Student: The target is a DinB-like domain-containing protein from Paenibacillus, possibly a single domain of it, with this sequence: MEIELEVIQSMLVKFKSEGKWTLQAISQLSEEDITWSPNQESNSIANLVAHIRGCVHSRIETIFYDIADSRDRDKEFEYGLKMSIEEAYNMTKESFDIIIQYLEHLSFNPNLLLSQPFTNRPLLYSVK

The binder is a nanobody, which starts as: QVQLVESGGGLVRTGGSLRLSCAASGSSSRISYAKWYRQAPGLQREWIATILSSGGTLYASSVEGRFTGSRENEETVYLYLNNLEPEDTAVYYCEVSLLRDIDDYWGQGTQVTVSS

What site does it face?

Tutor: A mostly helical surface, where charged and polar target residues such as Glu86, Asn90, Lys93, Glu94 and Asp97 accompany the more hydrophobic Tyr65, Ile67 and Ile98. Every structure and binding verdict here comes from computation, not experiment. Numbering is sequential along each chain, with no antibody scheme. Each candidate is compared with the parent sequence, the best design so far.

Student: In the binder's CDR3, Leu99 grazes target Asn90, while Arg100 forms a salt bridge with target Glu86 and a backbone hydrogen bond to Asn90. Would you expect Leu99His + Arg100Asn to destabilise the complex?

Tutor: No, predicted stability stays about the same, and the parent sequence is kept. His99 only brushes target Glu86 and Asn90, and Asn100 only Glu86, suggesting that the arginine's bonds are dispensable.

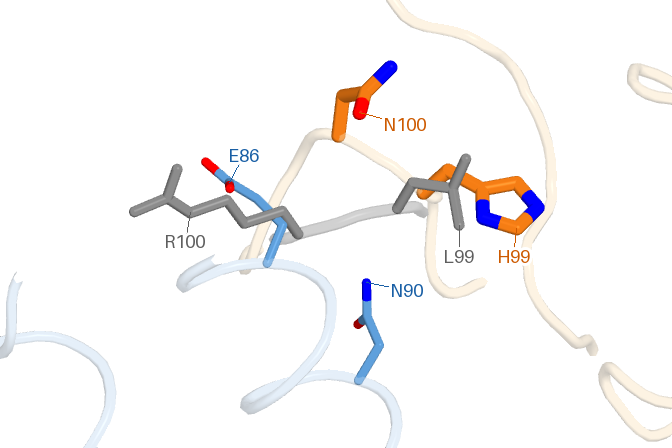
Leu99His + Arg100Asn near target Glu86 and Asn90, with the old binder laid onto the new pose, old side chains gray, new ones orange and target residues blue. Throughout, dashed lines are the polar contacts of just the one model drawn; the description keeps to bonds found in a majority of the models.

Student: Should Leu99Phe, replacing that same light contact with target Asn90, go into affinity maturation?

Tutor: No; it is predicted to undermine binding. The ring scarcely reaches target Glu86 and Asn90, while binder framework residues Glu46 and Trp47 lose their packing against target Phe108 and His105, respectively. The extra bulk may shift the binder.

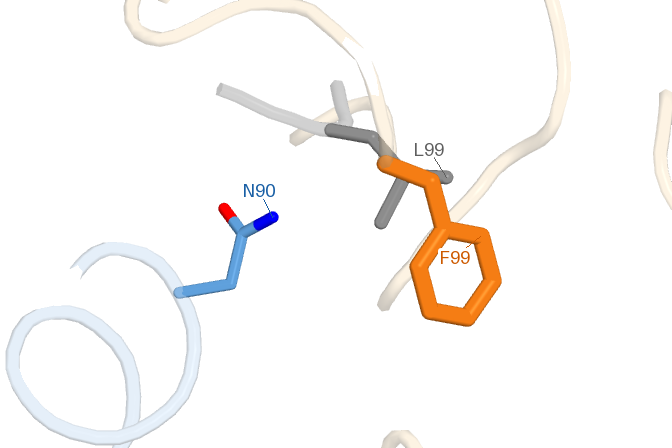
Leu99Phe beside target Asn90.

Student: Binder Asp104, in CDR3, forms a salt bridge with target Lys93 but lies near the like-charged target Asp97. Is Leu99His + Asp104Tyr a downgrade from the parent sequence?

Tutor: Yes, a predicted downgrade. His99 makes only glancing contacts, Tyr104 rests against target Lys93, and binder Glu46 stops packing against target Phe108. Packing may be a poor substitute for the charge pair, though the change at 104 is not isolated.

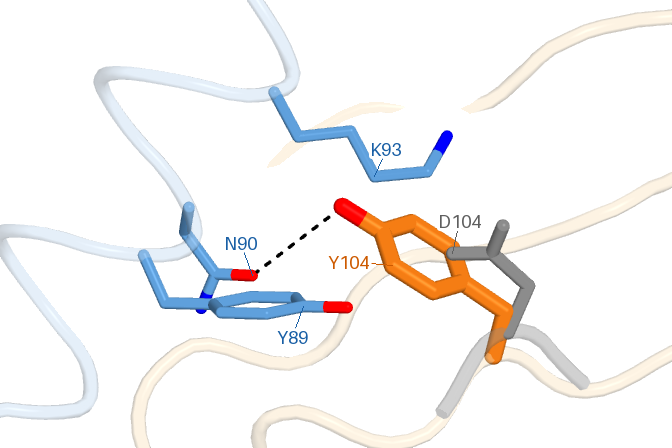
Asp104Tyr near target Tyr89, Asn90 and Lys93, with the old binder laid onto the new pose.

Student: How does Arg100Gln alone change affinity, given the arginine's bonds to target Glu86 and Asn90?

Tutor: Predicted affinity is about unchanged, so the parent sequence stays. Gln100 just skims both residues, and binder Ser61 gains a hydrogen bond to target Asn109. Again, the arginine seems replaceable.

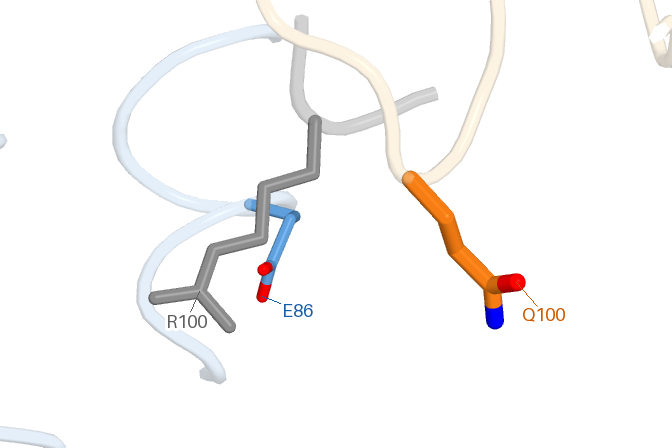
Arg100Gln near target Glu86, with the old binder laid onto the new pose.

Student: In CDR2, Leu52 lies against target Glu61, Glu94 and Ile98. Does Leu52Phe + Arg100Lys, which also replaces the arginine paired with target Glu86, disrupt association?

Tutor: Yes, predicted association is severely disrupted, and there is no reliable pose from which to read contacts. Since position 100 tolerates other changes, crowding at 52 is plausible, but unproven.

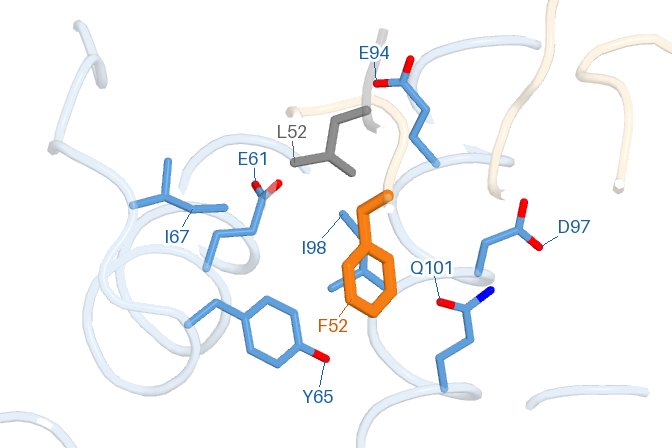
Leu52Phe among target Glu61, Tyr65, Ile67, Glu94, Asp97, Ile98 and Gln101.

Student: Could Leu99Asn, replacing the leucine that grazes target Asn90, weaken the interaction?

Tutor: Unlikely; it is expected to strengthen it, and this becomes the parent sequence. Asn99 packs against target Glu86 and hydrogen-bonds to Asn90. Binder Arg30 gains a salt bridge to target Glu86, and binder Ile102 a backbone hydrogen bond to target Lys93, although Leu52 loses its packing with target Glu94. A short amide probably suits this polar patch better than a hydrocarbon does.

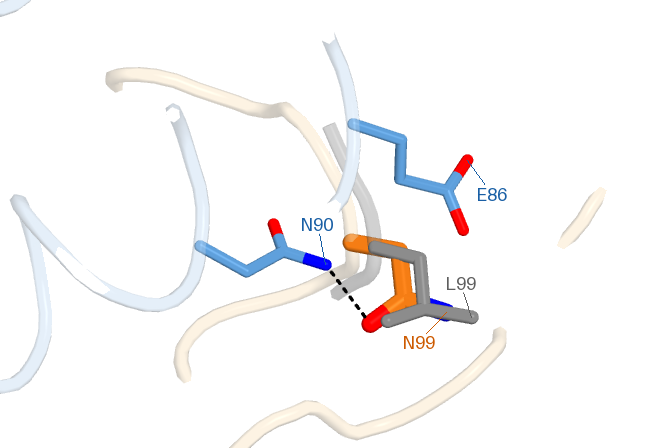
Leu99Asn beside target Glu86 and Asn90.

Student: Tyr33 in CDR1 lies against target Lys93, Glu94 and Asp97, and Thr57 in CDR2 brushes target Ile67. Would you expect Tyr33Glu + Thr57Asn to destabilise the complex?

Tutor: No, modelled stability is similar, and neither change is kept. Asn57 still brushes target Ile67. Glu33 forms a salt bridge with target Lys93 but sits against the negative Asp97, so attraction and repulsion may cancel. Other contacts shift too, with binder Asn99 losing its hydrogen bond to target Asn90.

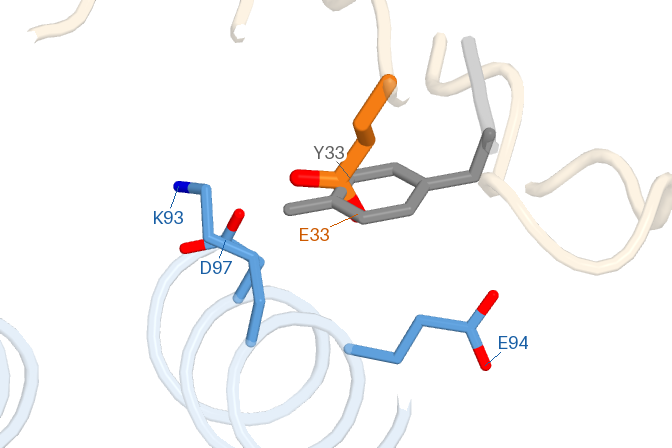
Tyr33Glu near target Lys93, Glu94 and Asp97.

Student: Binder Leu52 now contacts target Glu61 and Ile98. Should Leu52Asp go into affinity maturation?

Tutor: No; predicted binding falls sharply, and the binder cannot be placed with confidence. A carboxylate is probably repelled by target Glu61 and Glu94, and makes a poor partner for the nonpolar Ile98.

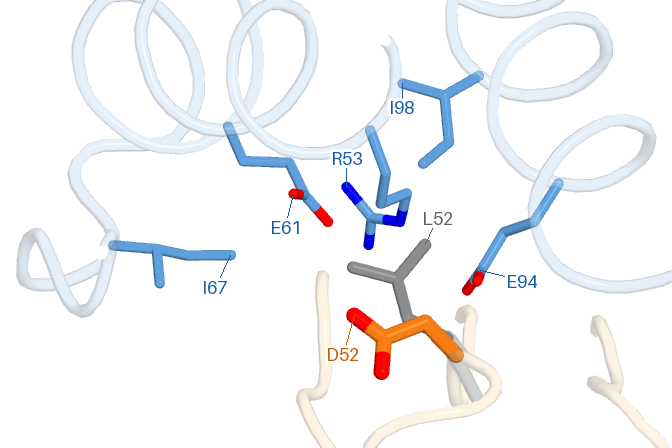
Leu52Asp among target Arg53, Glu61, Ile67, Glu94 and Ile98.

Student: Is Leu52Pro, with the same contacts at stake, a downgrade?

Tutor: No, it is computed as essentially a lateral move, and leucine stays. Pro52 only skims target Arg53, Glu61 and Glu94. Being compact and nonpolar may matter more here than packing closely.

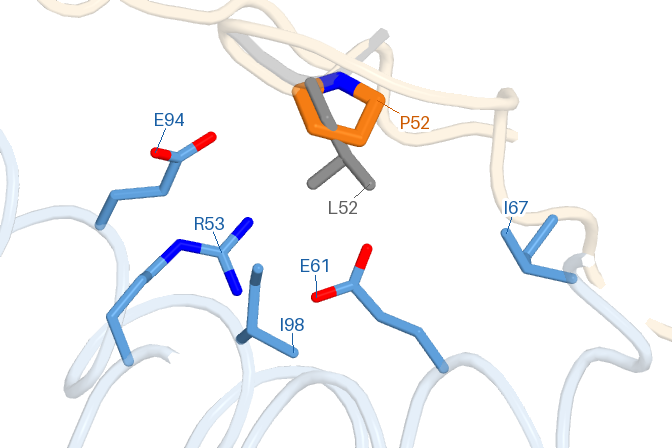
Leu52Pro among target Arg53, Glu61, Ile67, Glu94 and Ile98.

Student: Ser32 in CDR1 hardly reaches target Asn90, and binder Thr57 hardly reaches target Ile67. How does Ser32Tyr + Thr57Ser change affinity?

Tutor: It raises predicted affinity, and both changes enter the parent sequence. Tyr32 lies against target Asn90 and Glu94, while Ser57 remains peripheral. Target Glu86 gains a hydrogen bond from binder Asn99 and loses its salt bridge to binder Arg30. The ring's added contact may help, but the two changes cannot be separated here.

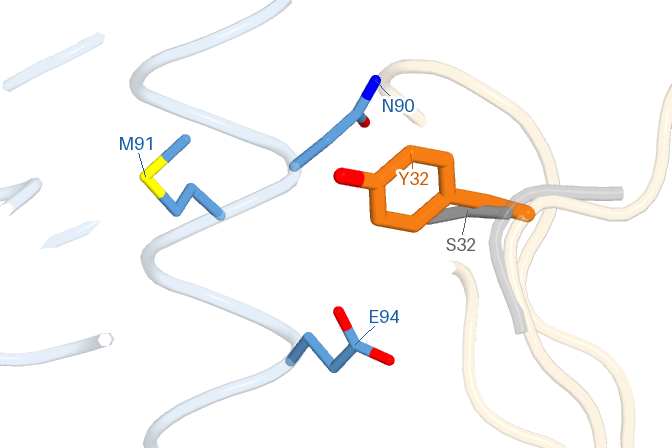
Ser32Tyr near target Asn90, Met91 and Glu94.

Student: Tyr32Ser + Leu52Lys takes that ring off target Asn90 and Glu94, and the leucine off target Glu61 and Ile98. Does it disrupt association?

Tutor: Yes, modelled association suffers greatly. Ser32 barely meets target Asn90, and binder Asn99 loses its hydrogen bond there. Lys52 forms a salt bridge with target Glu61 and contacts Glu94, but approaches the positive target Arg53. Repulsion and the cost of burying a charge may outweigh the bridge, and losing the ring may contribute.

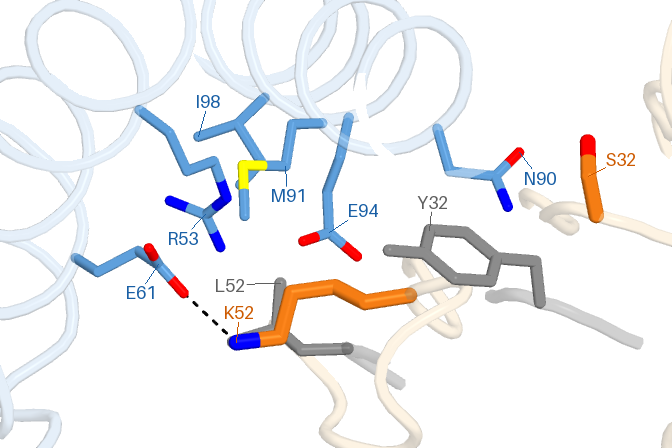
Tyr32Ser + Leu52Lys among target Arg53, Glu61, Asn90, Met91, Glu94 and Ile98.

Student: The parent sequence still has Tyr32 against target Asn90 and Glu94, while Tyr59 in CDR2 grazes target Tyr65 and His105. Could Tyr32Asn + Tyr59Leu weaken the interaction?

Tutor: Unlikely; the prediction is stronger binding, making this the parent sequence. Asn32 packs against target Asn90 and hydrogen-bonds to its backbone, while Leu59 grazes target Tyr65. Binder Arg30 and Lys35 regain salt bridges to target Glu86 and Asp97, respectively, though binder Tyr33, Tyr37 and Trp47 lose hydrogen bonds. The polar fit may be better overall, but neither change can take sole credit.

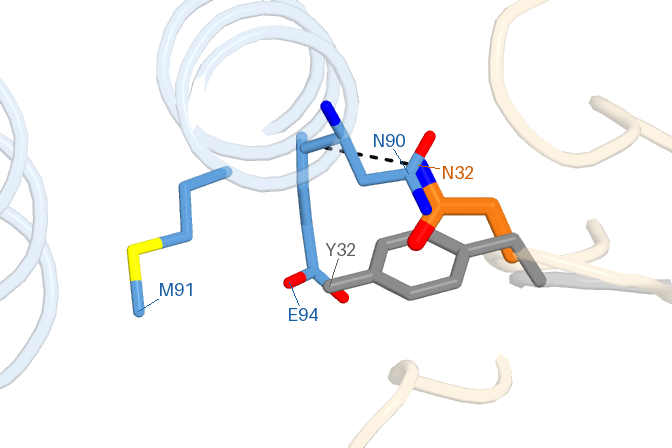
Tyr32Asn near target Asn90, Met91 and Glu94.

Student: Would you expect Arg30Tyr + Leu59Pro to destabilise the complex, given Arg30's bridge from CDR1 to target Glu86 and Leu59's light contact with target Tyr65?

Tutor: No, computed stability holds, and the parent sequence stays. Tyr30 has no consistent contact, Pro59 grazes target Tyr65, and binder Leu52 regains packing with target Glu61. This salt bridge also seems optional.

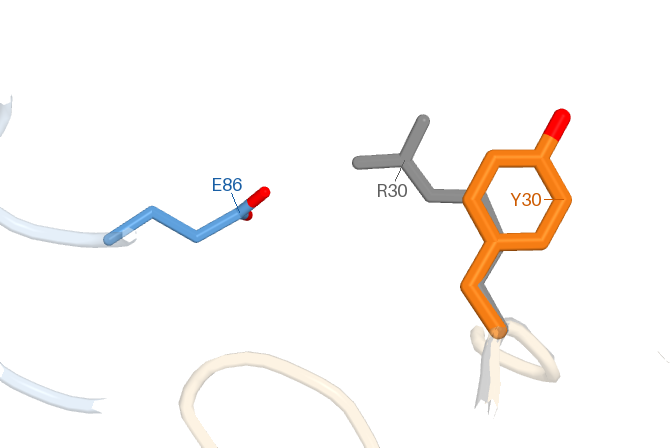
Arg30Tyr near target Glu86.

Student: Lys35 in CDR1 pairs with target Asp97 and hydrogen-bonds to target Gln101. Leu58 in CDR2 nestles among target Glu61, Tyr65, Ile67 and Ile98. Should Lys35Gln + Leu58Thr go into affinity maturation?

Tutor: No; binding is predicted to be far poorer, with no trustworthy pose. The cause could be loss of the charge pair, the hydrophobic packing, or both.

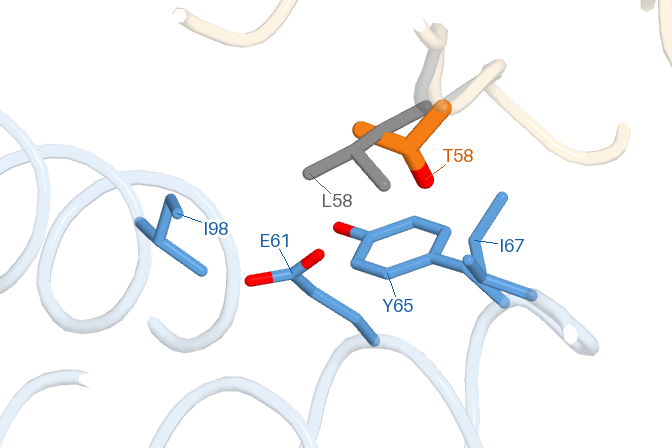
Leu58Thr among target Glu61, Tyr65, Ile67 and Ile98, with the candidate laid onto the earlier design's pose.

Student: Leu58Val + Leu59Ser shortens that same nestled leucine and replaces its neighbour, which grazes target Tyr65. Is it a downgrade?

Tutor: No, a predicted lateral move, which is not carried forward. Val58 still packs against target Tyr65 and Ile67, while binder Leu52 picks up target Glu61 and binder Ser61 meets target Leu112. A smaller hydrophobic side chain appears sufficient at 58.

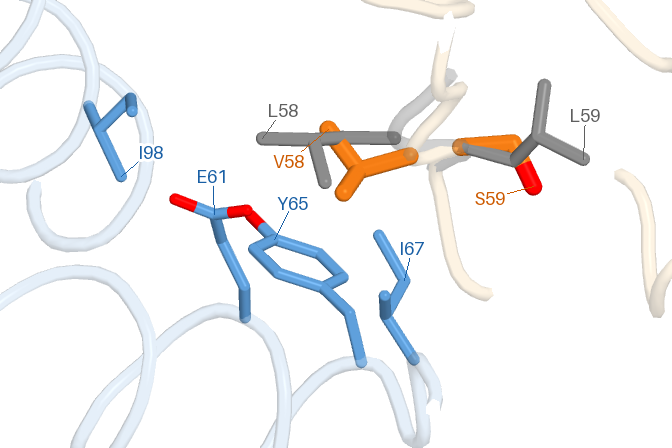
Leu58Val + Leu59Ser near target Glu61, Tyr65, Ile67 and Ile98.

Student: Ser53 in CDR2 makes both backbone and side-chain hydrogen bonds to target Glu94. How does Ser53Gln change affinity?

Tutor: Expected affinity is much the same, so serine stays. Gln53 keeps only the backbone bond, suggesting that the hydroxyl adds little.

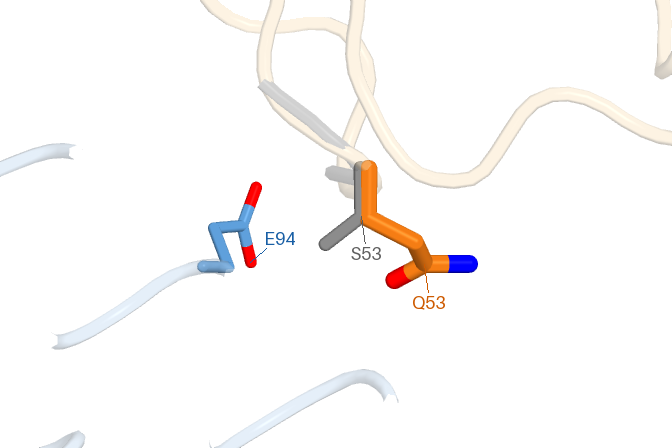
Ser53Gln beside target Glu94.

Student: Binder Asn99 contacts target Glu86 and hydrogen-bonds to Asn90, and binder Asp104 pairs with target Lys93. Does Asn99Tyr + Asp104Trp disrupt association?

Tutor: Yes, predicted association is weaker. Tyr99 rests on target Asn90 and Trp104 on target Lys93, but the hydrogen bond and salt bridge are gone. Aromatic packing seemingly fails to replace them, though each change's share is unknown.

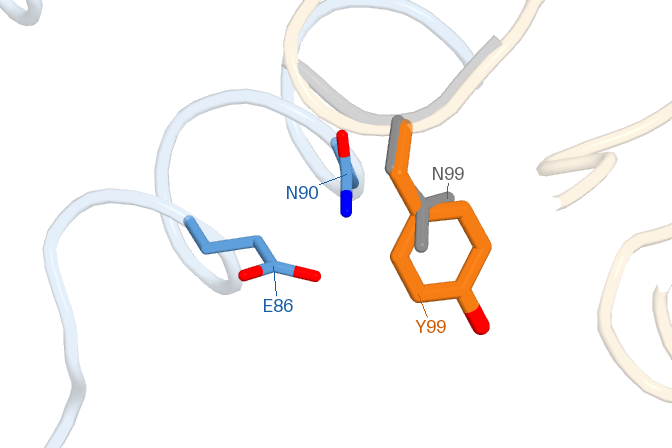
Asn99Tyr beside target Glu86 and Asn90.

Student: Which design is best overall?

Tutor: The one carrying Ser32Asn + Thr57Ser + Tyr59Leu + Leu99Asn relative to the start. Its predicted binding is far better, and its interface is confidently modelled. Its sequence is: QVQLVESGGGLVRTGGSLRLSCAASGSSSRINYAKWYRQAPGLQREWIATILSSGGSLLASSVEGRFTGSRENEETVYLYLNNLEPEDTAVYYCEVSLNRDIDDYWGQGTQVTVSS

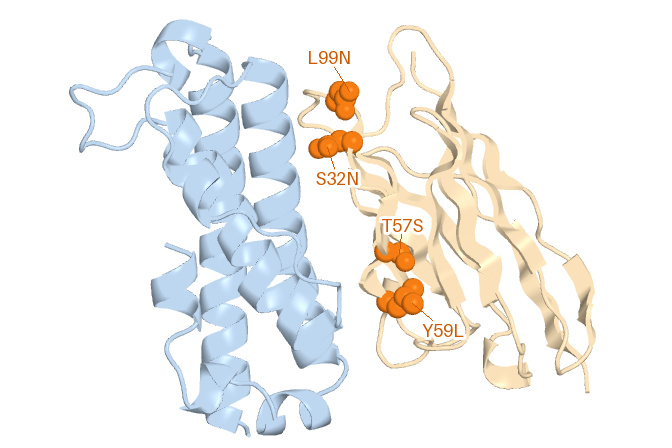
The whole final complex, with the target pale blue, the binder pale orange and side chains that differ from the start as orange spheres.

Student: What does this target want from a binder?

Tutor: Around target Glu86 and Asn90, the predictions favor short hydrogen-bonding side chains: asparagine at binder position 99 and, less certainly, 32. They also favor keeping binder Asp104 opposite target Lys93 and binder Lys35 opposite target Asp97, though that evidence comes from paired changes. Backbone hydrogen bonds fasten CDR3 to target Tyr89, Asn90 and Lys93.

Near target Tyr65, Ile67 and Ile98, they favor modest nonpolar side chains at binder positions 52 and 58, with framework Trp47 packing alongside. Binder positions 30, 33, 53, 57, 59 and 100 appear more forgiving.

The predictions argue against a charge at binder position 52, especially a negative one, and against large aromatic rings at 99. More tentatively, they disfavor phenylalanine at 52, a polar residue at 58, and trading away the salt bridges at 35 or 104.